Student: How can a small binder grip a site made of exposed strands, where backbone groups need hydrogen bonds, greasy side chains need cover and charges lie nearby? The target is a bacterial ACT domain-containing protein.

Target sequence: MALKVSKVDLWMATIDDRAGGAADKLEPLAKAGANFEFVFTRRTPEQPGKGVVFAAPVRGAKVVRAAQEAGFTKTADLHSLKVEGADKPGVTAKTARTLADAGISFRALSASAVGSKFVSYVALDSAEDAAKAEGLLRKL

Starting minibinder: SRLRLISVDMNFDEAKAKLREGKPVSGRLIYADDSGERIVANAVPDSSRSTVARATNSDGESARTTYVFS

Modelled complex:
């Protein structure tokens, strides 16, 4: 299996913990031309009624500017790997199983396919876990 | 034309809990193509630990998004 694995920055913003809260925050980036490959939300119990949205990629001057104006910042607290290749049966399951067998917990894993192309994001809690996961996933 | 993911409205903590209980999940993904057509895809359980959303535009182009919970 020929997969490309790379580190990517996640961007985050505070959202209202309600239907539409994440969508409202993402809309300015989408209007600026963002093509999201990864979106994930979490509640923030320390701030009742609020949560966070994580998104990637945020690239290009127009999208970056829109993200900053909407209150997005790059996060150092969550580490993401991007895994890409041909969309073949079982690639997502193999990715998740590889990490599980190595004892690496992931905060979130997404897998998207558009046409024949596969893109997956794995969100990890530490740079150490991300480096270990990167090495394992490159060997697939 | 290539489908782009432009919005996700989904509570991932709730979705994880619903999957563990074997219950329906709520999640709405919006894709757009180059013509500006917007396609709403609803997330559904794919397994006890995953959801999937699928979109197809009027030209027959498709996209799939799966979330896996640890």
């Amino acid at each position: 299996m020929a997969l490309k694995v790379s580190k990517v920055d996640l961007w985050m913003a505070t959202i209202d913990d309600r239907a539409g809260g994440a969508a409202d925050k993402l809309e300015p980036l989408a209007k600026a031309g963002a093509n999201f490959e990864f979106v994930f939300t979490r509640r923030t119990p320390e701030q009742p009624g609020k949560g966070v949205v994580f998104a990637a990629p945020v690239r290009g001057a127009k999208v970056v500017r829109a993200a900053q104006e909407a209150g997005f910042t790059k996060t150092a607290d969550l580490h993401s790997l991007k895994v890409e290749g041909a969309d073949k049966p079982g690639v997502t399951a193999k990715t998740a199983r590889t990490l599980a067998d190595a004892g690496i917990s992931f905060r979130a894993l997404s897998a998207s396919a558009v046409g024949s192309k596969f893109v997956s994001y794995v969100a990890l809690d530490s740079a150490e876990d991300a480096a270990k996961a990167e090495g394992l996933l490159r060997k697939l | 034309s290539r489908l782009r993911l432009i919005s996700v409205d989904m509570n991932f903590d709730e979705a994880k809990a619903k999957l563990r209980e074997g219950k329906p999940v709520s999640g709405r993904l919006i894709y757009a193509d180059d013509s500006g057509e917007r396609i709403v895809a609803n997330a559904v359980p794919d397994s006890s630990r995953s959801t999937v959303a699928r979109a197809t535009n009027s030209d027959g182009e498709s996209a799939r998004t799966t979330y896996v919970f640890s």

Tutor: In the starting model, the binder's first and last strands pair with target backbone, and its helix meets the target around Phe40 to Arg43. All structures here are computed, and every verdict on binding is a prediction drawn from a modelled interface. Each trial swaps binder residues in the template, the best design so far.

Student: What does Ser70→Trp do, at the binder's tail?

Tutor: It is predicted to bind more weakly. Serine already rests against target Phe106, and tryptophan adds Ser105. The contacts don't explain the loss, though a large ring may be awkward to seat here.

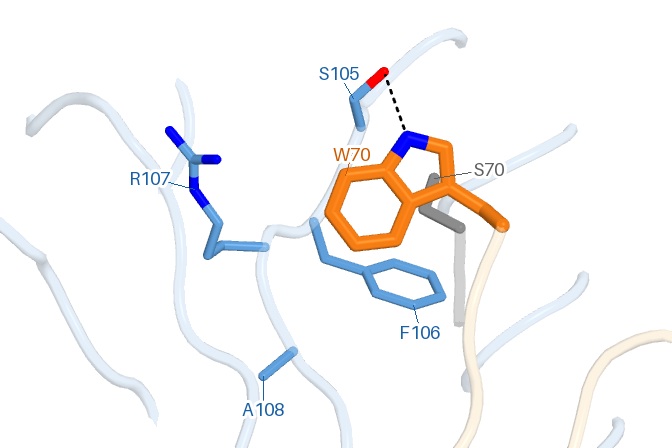
Ser70→Trp near target Ser105 and Phe106, with the old side chain gray, the new one orange and target residues blue. These views use one predicted model apiece and draw its polar contacts as dashes; a bond that most other predictions lack is treated as absent in the text.

Student: And Thr66→Leu, in the last strand?

Tutor: Weaker binding is predicted. Leucine keeps the backbone hydrogen bond to target Ala111 and adds contact with that residue and Thr92. Threonine's branched shape favors strands, which may matter more than the added surface.

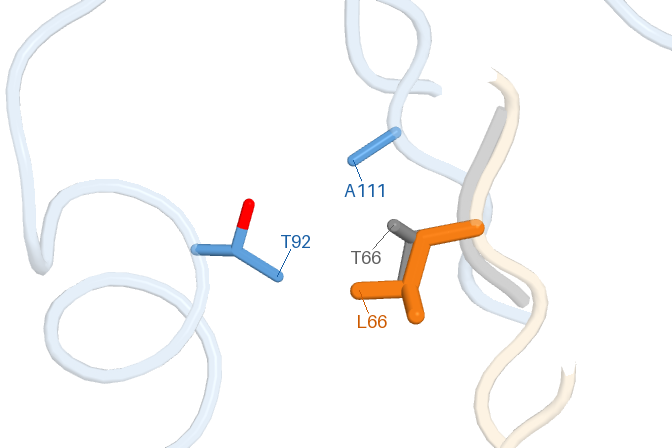
Thr66→Leu beside target Thr92 and Ala111.

Student: What about Arg2→Asn, Asp9→Gly, Arg64→Tyr and Ser70→His together?

Tutor: That design is predicted to bind far more weakly, with no reliable placement. It removes Arg64's salt bridge to target Asp87 and Asp9's hydrogen bond to the target's Gly20 backbone. Either could matter, but the swaps can't be separated.

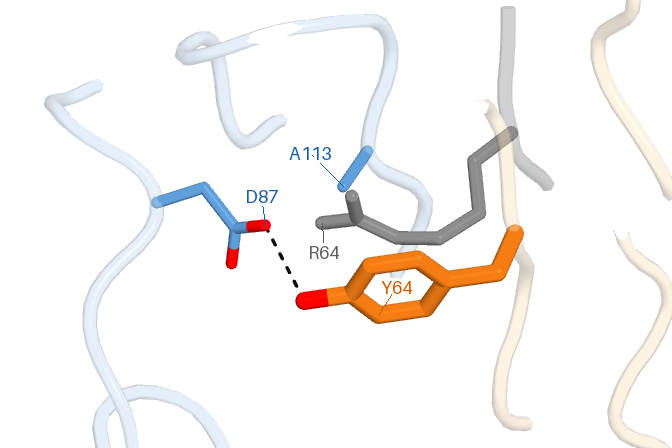
Arg64→Tyr beside target Asp87 and Ala113.

Student: What happens with Val8→Ile, in the first strand?

Tutor: This one is predicted to bind more tightly and becomes the template. Valine touches target Val39, while isoleucine also reaches Phe40, and binder Leu5 now meets Val39. The extra carbon plausibly fills out a greasy patch while preserving strand-friendly branching.

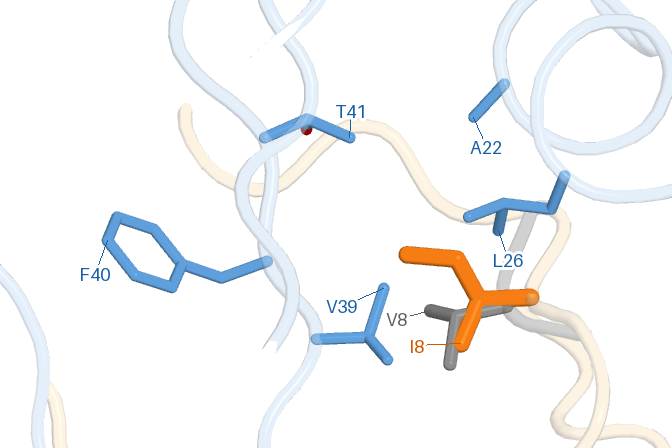
Val8→Ile near target Leu26, Val39 and Phe40.

Student: And Phe12→Tyr, in the helix?

Tutor: The prediction is weaker binding. The ring trades target Phe40 and Thr41 for Arg107 and Ala108, though a backbone bond to Thr41 remains. Binder Glu14 gains a salt bridge to target Arg43, but Ile8 loses target Phe40 and Asn11 loses target Asp17. In this setting, the hydroxyl seems to displace the ring and unsettle its neighbors.

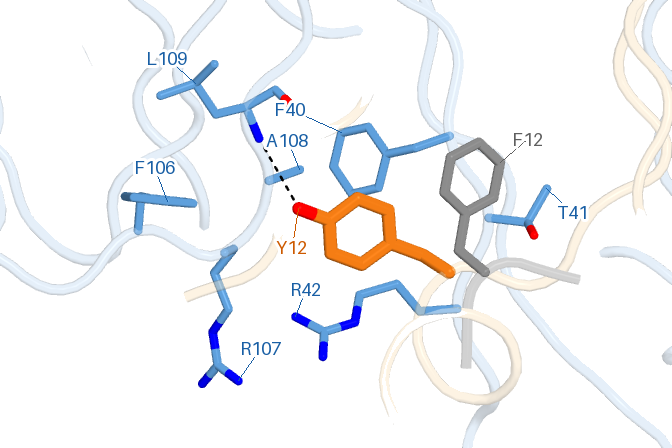
Phe12→Tyr among target Phe40, Thr41, Arg107 and Ala108.

Student: How do Ser1→Tyr, Leu3→Ile, Ile8→Thr and Arg64→Val fare?

Tutor: They are predicted to bind much more weakly, and the docking is uncertain. Threonine brings a hydroxyl to the greasy patch, and valine cannot pair with target Asp87. Both are plausible costs, neither tested alone.

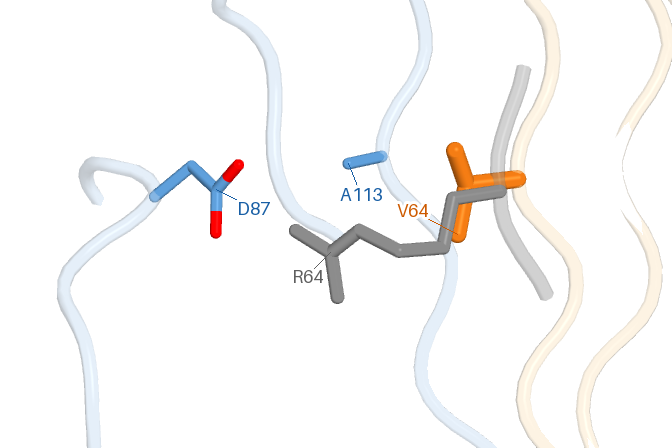
Arg64→Val near target Asp87 and Ala113, with the variant laid onto the earlier design's pose.

Student: What about Lys18→Ala, further along the helix?

Tutor: It is expected to bind more weakly, although neither side chain consistently touches the target. Binder Glu14 gains a salt bridge to target Arg43, while Leu5 and Ile8 lose target Val39 and Phe40, respectively. Any effect is presumably indirect.

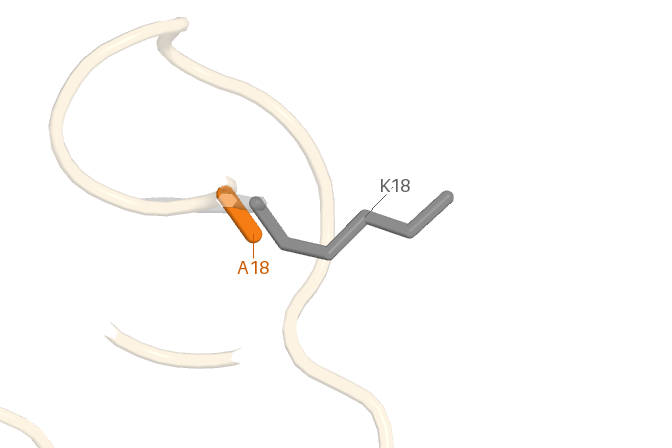
Lys18→Ala, with no target residue close enough to draw.

Student: And Met10→Ile, Glu14→Asp, Arg64→Ala and Val68→Ala?

Tutor: Predicted binding is far weaker. The backbone bonds to target Thr41, Ala113 and Leu109 survive, but Ala64 loses the salt bridge to target Asp87 and the side-chain contact with Ala113. Asp14 also falls short of target Arg43. Backbone pairing alone appears insufficient, whichever swap costs most.

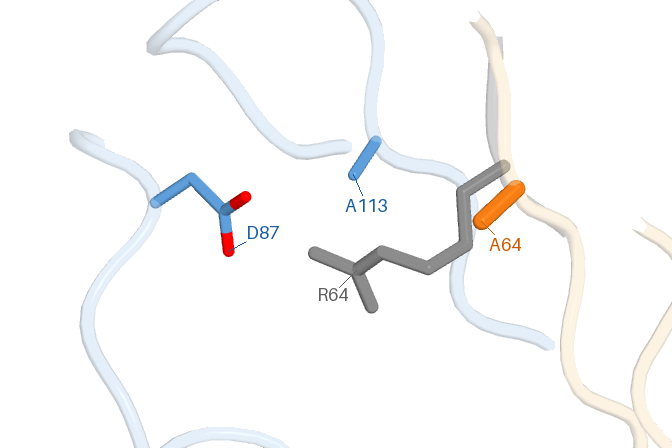
Arg64→Ala beside target Asp87 and Ala113.

Student: What comes of Asp9→Thr, Ala63→Leu, Thr65→Lys and Val68→Leu?

Tutor: The set is predicted to bind far more weakly and finds no convincing position. In the template, Asp9 bonds to target Gly20, Thr65 bonds to target Ser112, and Val68 lies against target Leu109. Three larger side chains in the last strand might crowd its pairing.

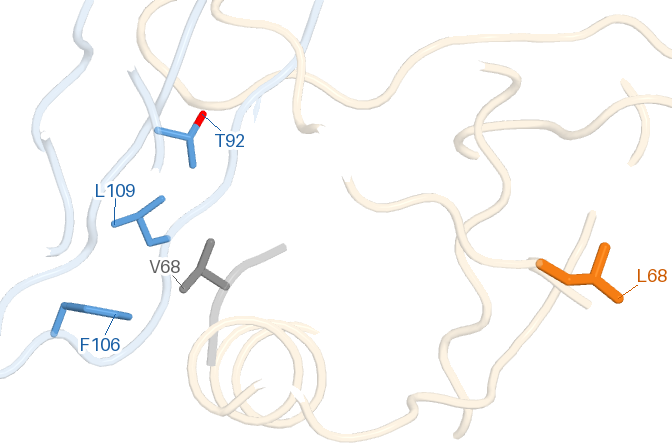
Val68→Leu near target Phe106 and Leu109, with the variant laid onto the earlier design's pose.

Student: Then Leu5→Tyr, Ser7→Asn, Asn11→Ser and Ser62→Ile?

Tutor: Much weaker binding is predicted, without a dependable complex. Leu5 normally nestles against target Phe36 and Val39, where tyrosine may be too bulky. Serine may also be too short to keep Asn11's bond to target Asp17.

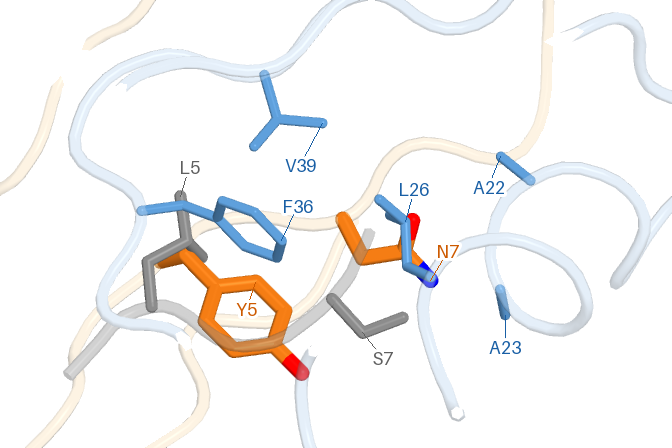
Leu5→Tyr and Ser7→Asn near target Leu26, Phe36 and Val39, with the variant laid onto the earlier design's pose.

Student: How about Leu5→Lys, Ser62→Asn, Ala63→Gly and Tyr67→His?

Tutor: They are predicted to bind far more weakly, leaving the arrangement unresolved. Lysine puts charge at a greasy spot, glycine can loosen a strand, and histidine probably cannot match Tyr67's reach to the target's Val39 backbone.

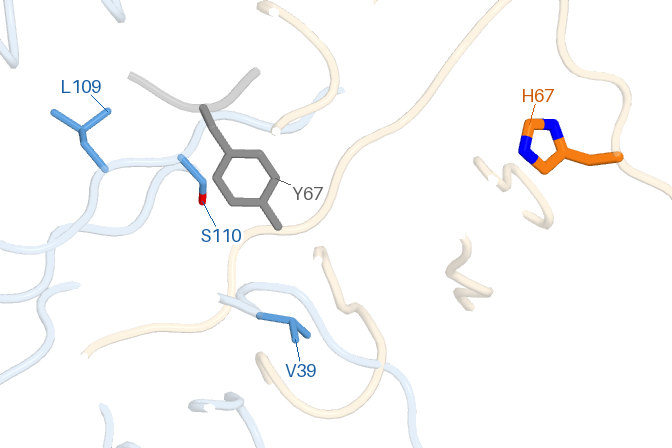
Tyr67→His near target Val39 and Ser110, with the variant laid onto the earlier design's pose.

Student: What does Glu14→Asp do alone?

Tutor: It is predicted to bind more weakly. Both acids only graze target Arg43, but binder Ile8 loses target Phe40. Aspartate is less comfortable in helices, which might shift the fit.

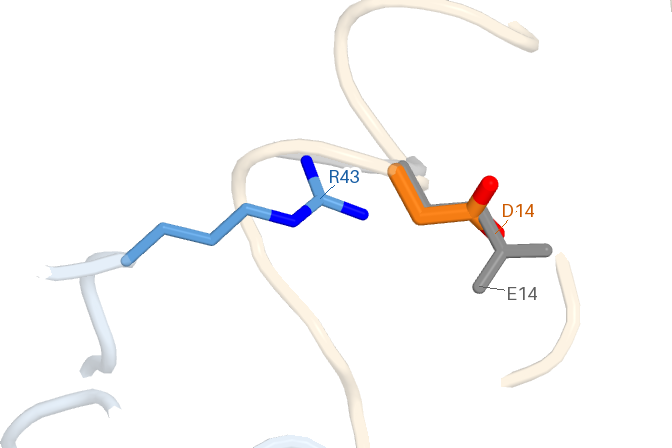
Glu14→Asp beside target Arg43.

Student: And Arg4→Gln, Leu5→Ile, Asn11→Ala and Phe69→Thr?

Tutor: The prediction is far weaker binding, with no trustworthy placement. In the template, Arg4 bonds to the target's Ala34 backbone and leans on Asn35. That residue changes along with Leu5's shape, and Ala11 cannot keep the side-chain bond to target Asp17, so several causes are possible.

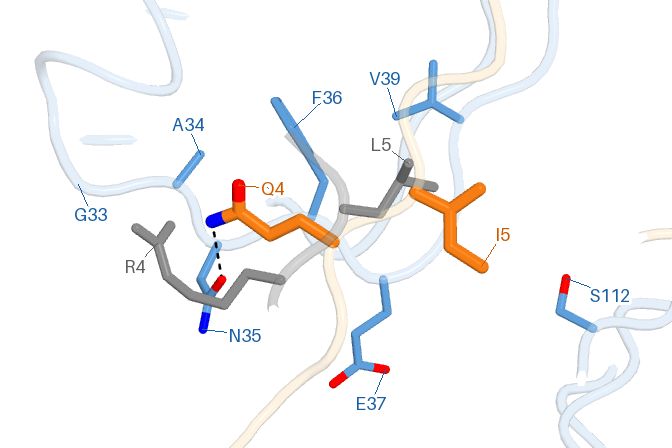
Leu5→Ile and Arg4→Gln near target Ala34, Asn35, Phe36 and Val39.

Student: What about Arg4→Ser, Arg38→Asn, Ser62→Val and Tyr67→Leu?

Tutor: These are expected to bind much more weakly, and the docking is again doubtful. Asparagine cannot form Arg38's salt bridge to target Glu27, leucine lacks Tyr67's hydroxyl, and serine lacks Arg4's reach. Their individual costs are unknown.

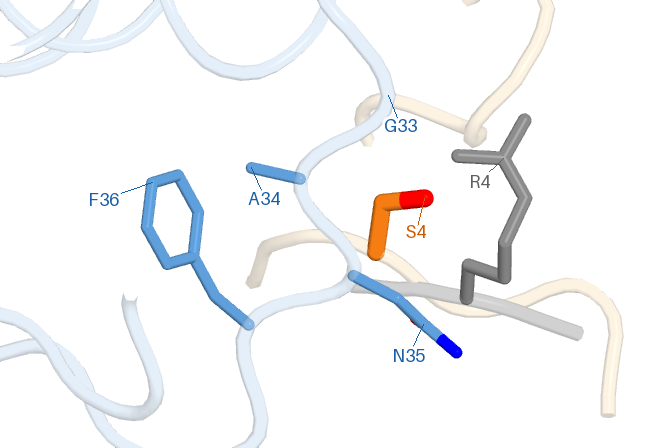
Arg4→Ser near target Ala34 and Asn35.

Student: And Ile8→Phe, Asn11→His, Phe12→Asn and Tyr67→Trp?

Tutor: Binding is predicted to be far weaker, and no credible complex emerges. Binder positions 8 and 67 both meet target Val39, so enlarging them may cause crowding, while Asn12 gives up the ring that covers target Phe40.

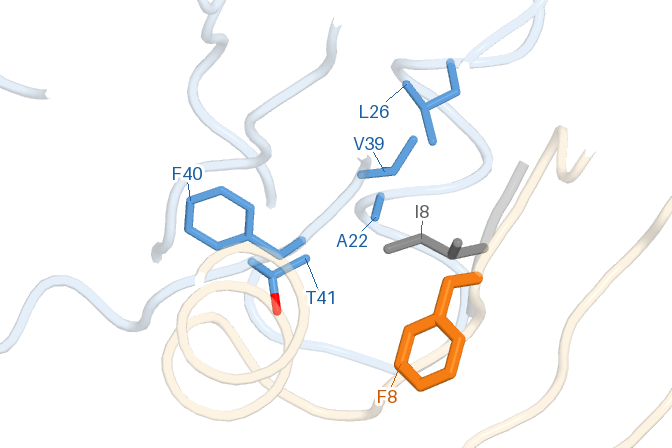
Ile8→Phe near target Val39 and Phe40, with the variant laid onto the earlier design's pose.

Student: What happens with Arg2→Glu, in the opening loop?

Tutor: It is predicted to bind far more weakly. Arginine has no lasting target contact, whereas glutamate touches target Val114, and binder Asp9 picks up target Ala19. However, Arg4, Leu5 and Ile8 lose their contacts with target Ala34, Val39 and Phe40, respectively. Reversing the charge may shift the first strand.

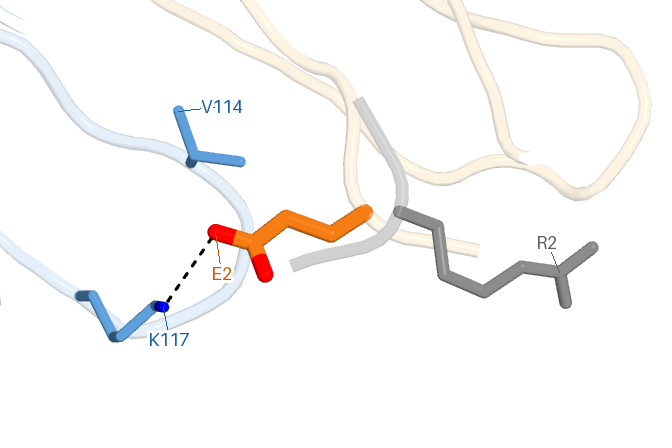
Arg2→Glu near target Val114 and Lys117.

Student: And Ile8→Ala, Phe12→Tyr, Ser26→Pro and Thr65→Val?

Tutor: This combination is predicted to bind more tightly and becomes the template. Ala8 keeps target Val39 but gives up Phe40, while Tyr12 touches target Phe40, Arg42 and Ala108. Val65 loses the hydrogen bond to target Ser112, and Pro26 stays clear of the target. Binder Leu5 and Met10 gain backbone bonds to target Asn35 and Thr41, respectively.

Tyrosine fares worse alongside Ile8, so perhaps alanine lets the ring settle differently. No trial isolates that idea, and none of these swaps earns the credit alone.

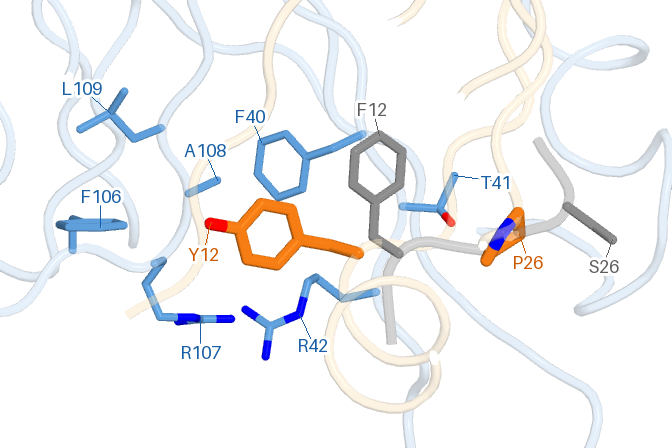
Phe12→Tyr and Ser26→Pro, with target Phe40, Arg42 and Ala108 among the residues drawn.

Student: Which design is best overall?

Tutor: That last one, with Ala8, Tyr12, Pro26 and Val65. Its modelled interface is confident, and it is predicted to bind far more tightly than the start.

Final minibinder: SRLRLISADMNYDEAKAKLREGKPVPGRLIYADDSGERIVANAVPDSSRSTVARATNSDGESARVTYVFS

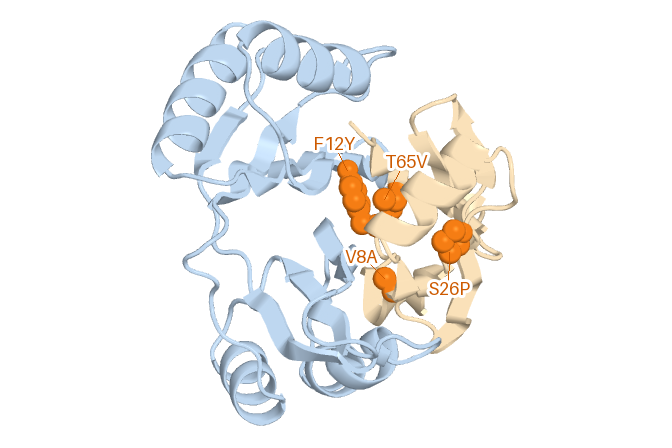
The final complex, with the target pale blue, the binder pale orange and side chains that differ from the start as orange spheres.

Student: So what does this target want?

Tutor: The predictions favor backbone pairing from binder positions 5, 10 and 12 to target Phe36 and Thr41, and from 62, 64, 66 and 68 to the target strand running from Leu109 toward Gly115. Modest greasy side chains at binder positions 5, 6, 8 and 68 cover target Phe36, Ala30, Val39 and Leu109. Position 12 suits an aromatic ring over target Phe40, apparently chosen together with its surroundings.

The best design also keeps Arg64 facing target Asp87, Asp13 and Glu14 facing target Arg42 and Arg43, and Asp9 and Tyr67 bonded to target backbone, though the evidence for most of these comes from contacts or grouped swaps.

The predictions argue against leucine at binder position 66, tryptophan at 70, glutamate at 2, aspartate at 14 and alanine at 18. They also warn against changing several interface anchors at once, or assuming that an extra contact improves the whole fit.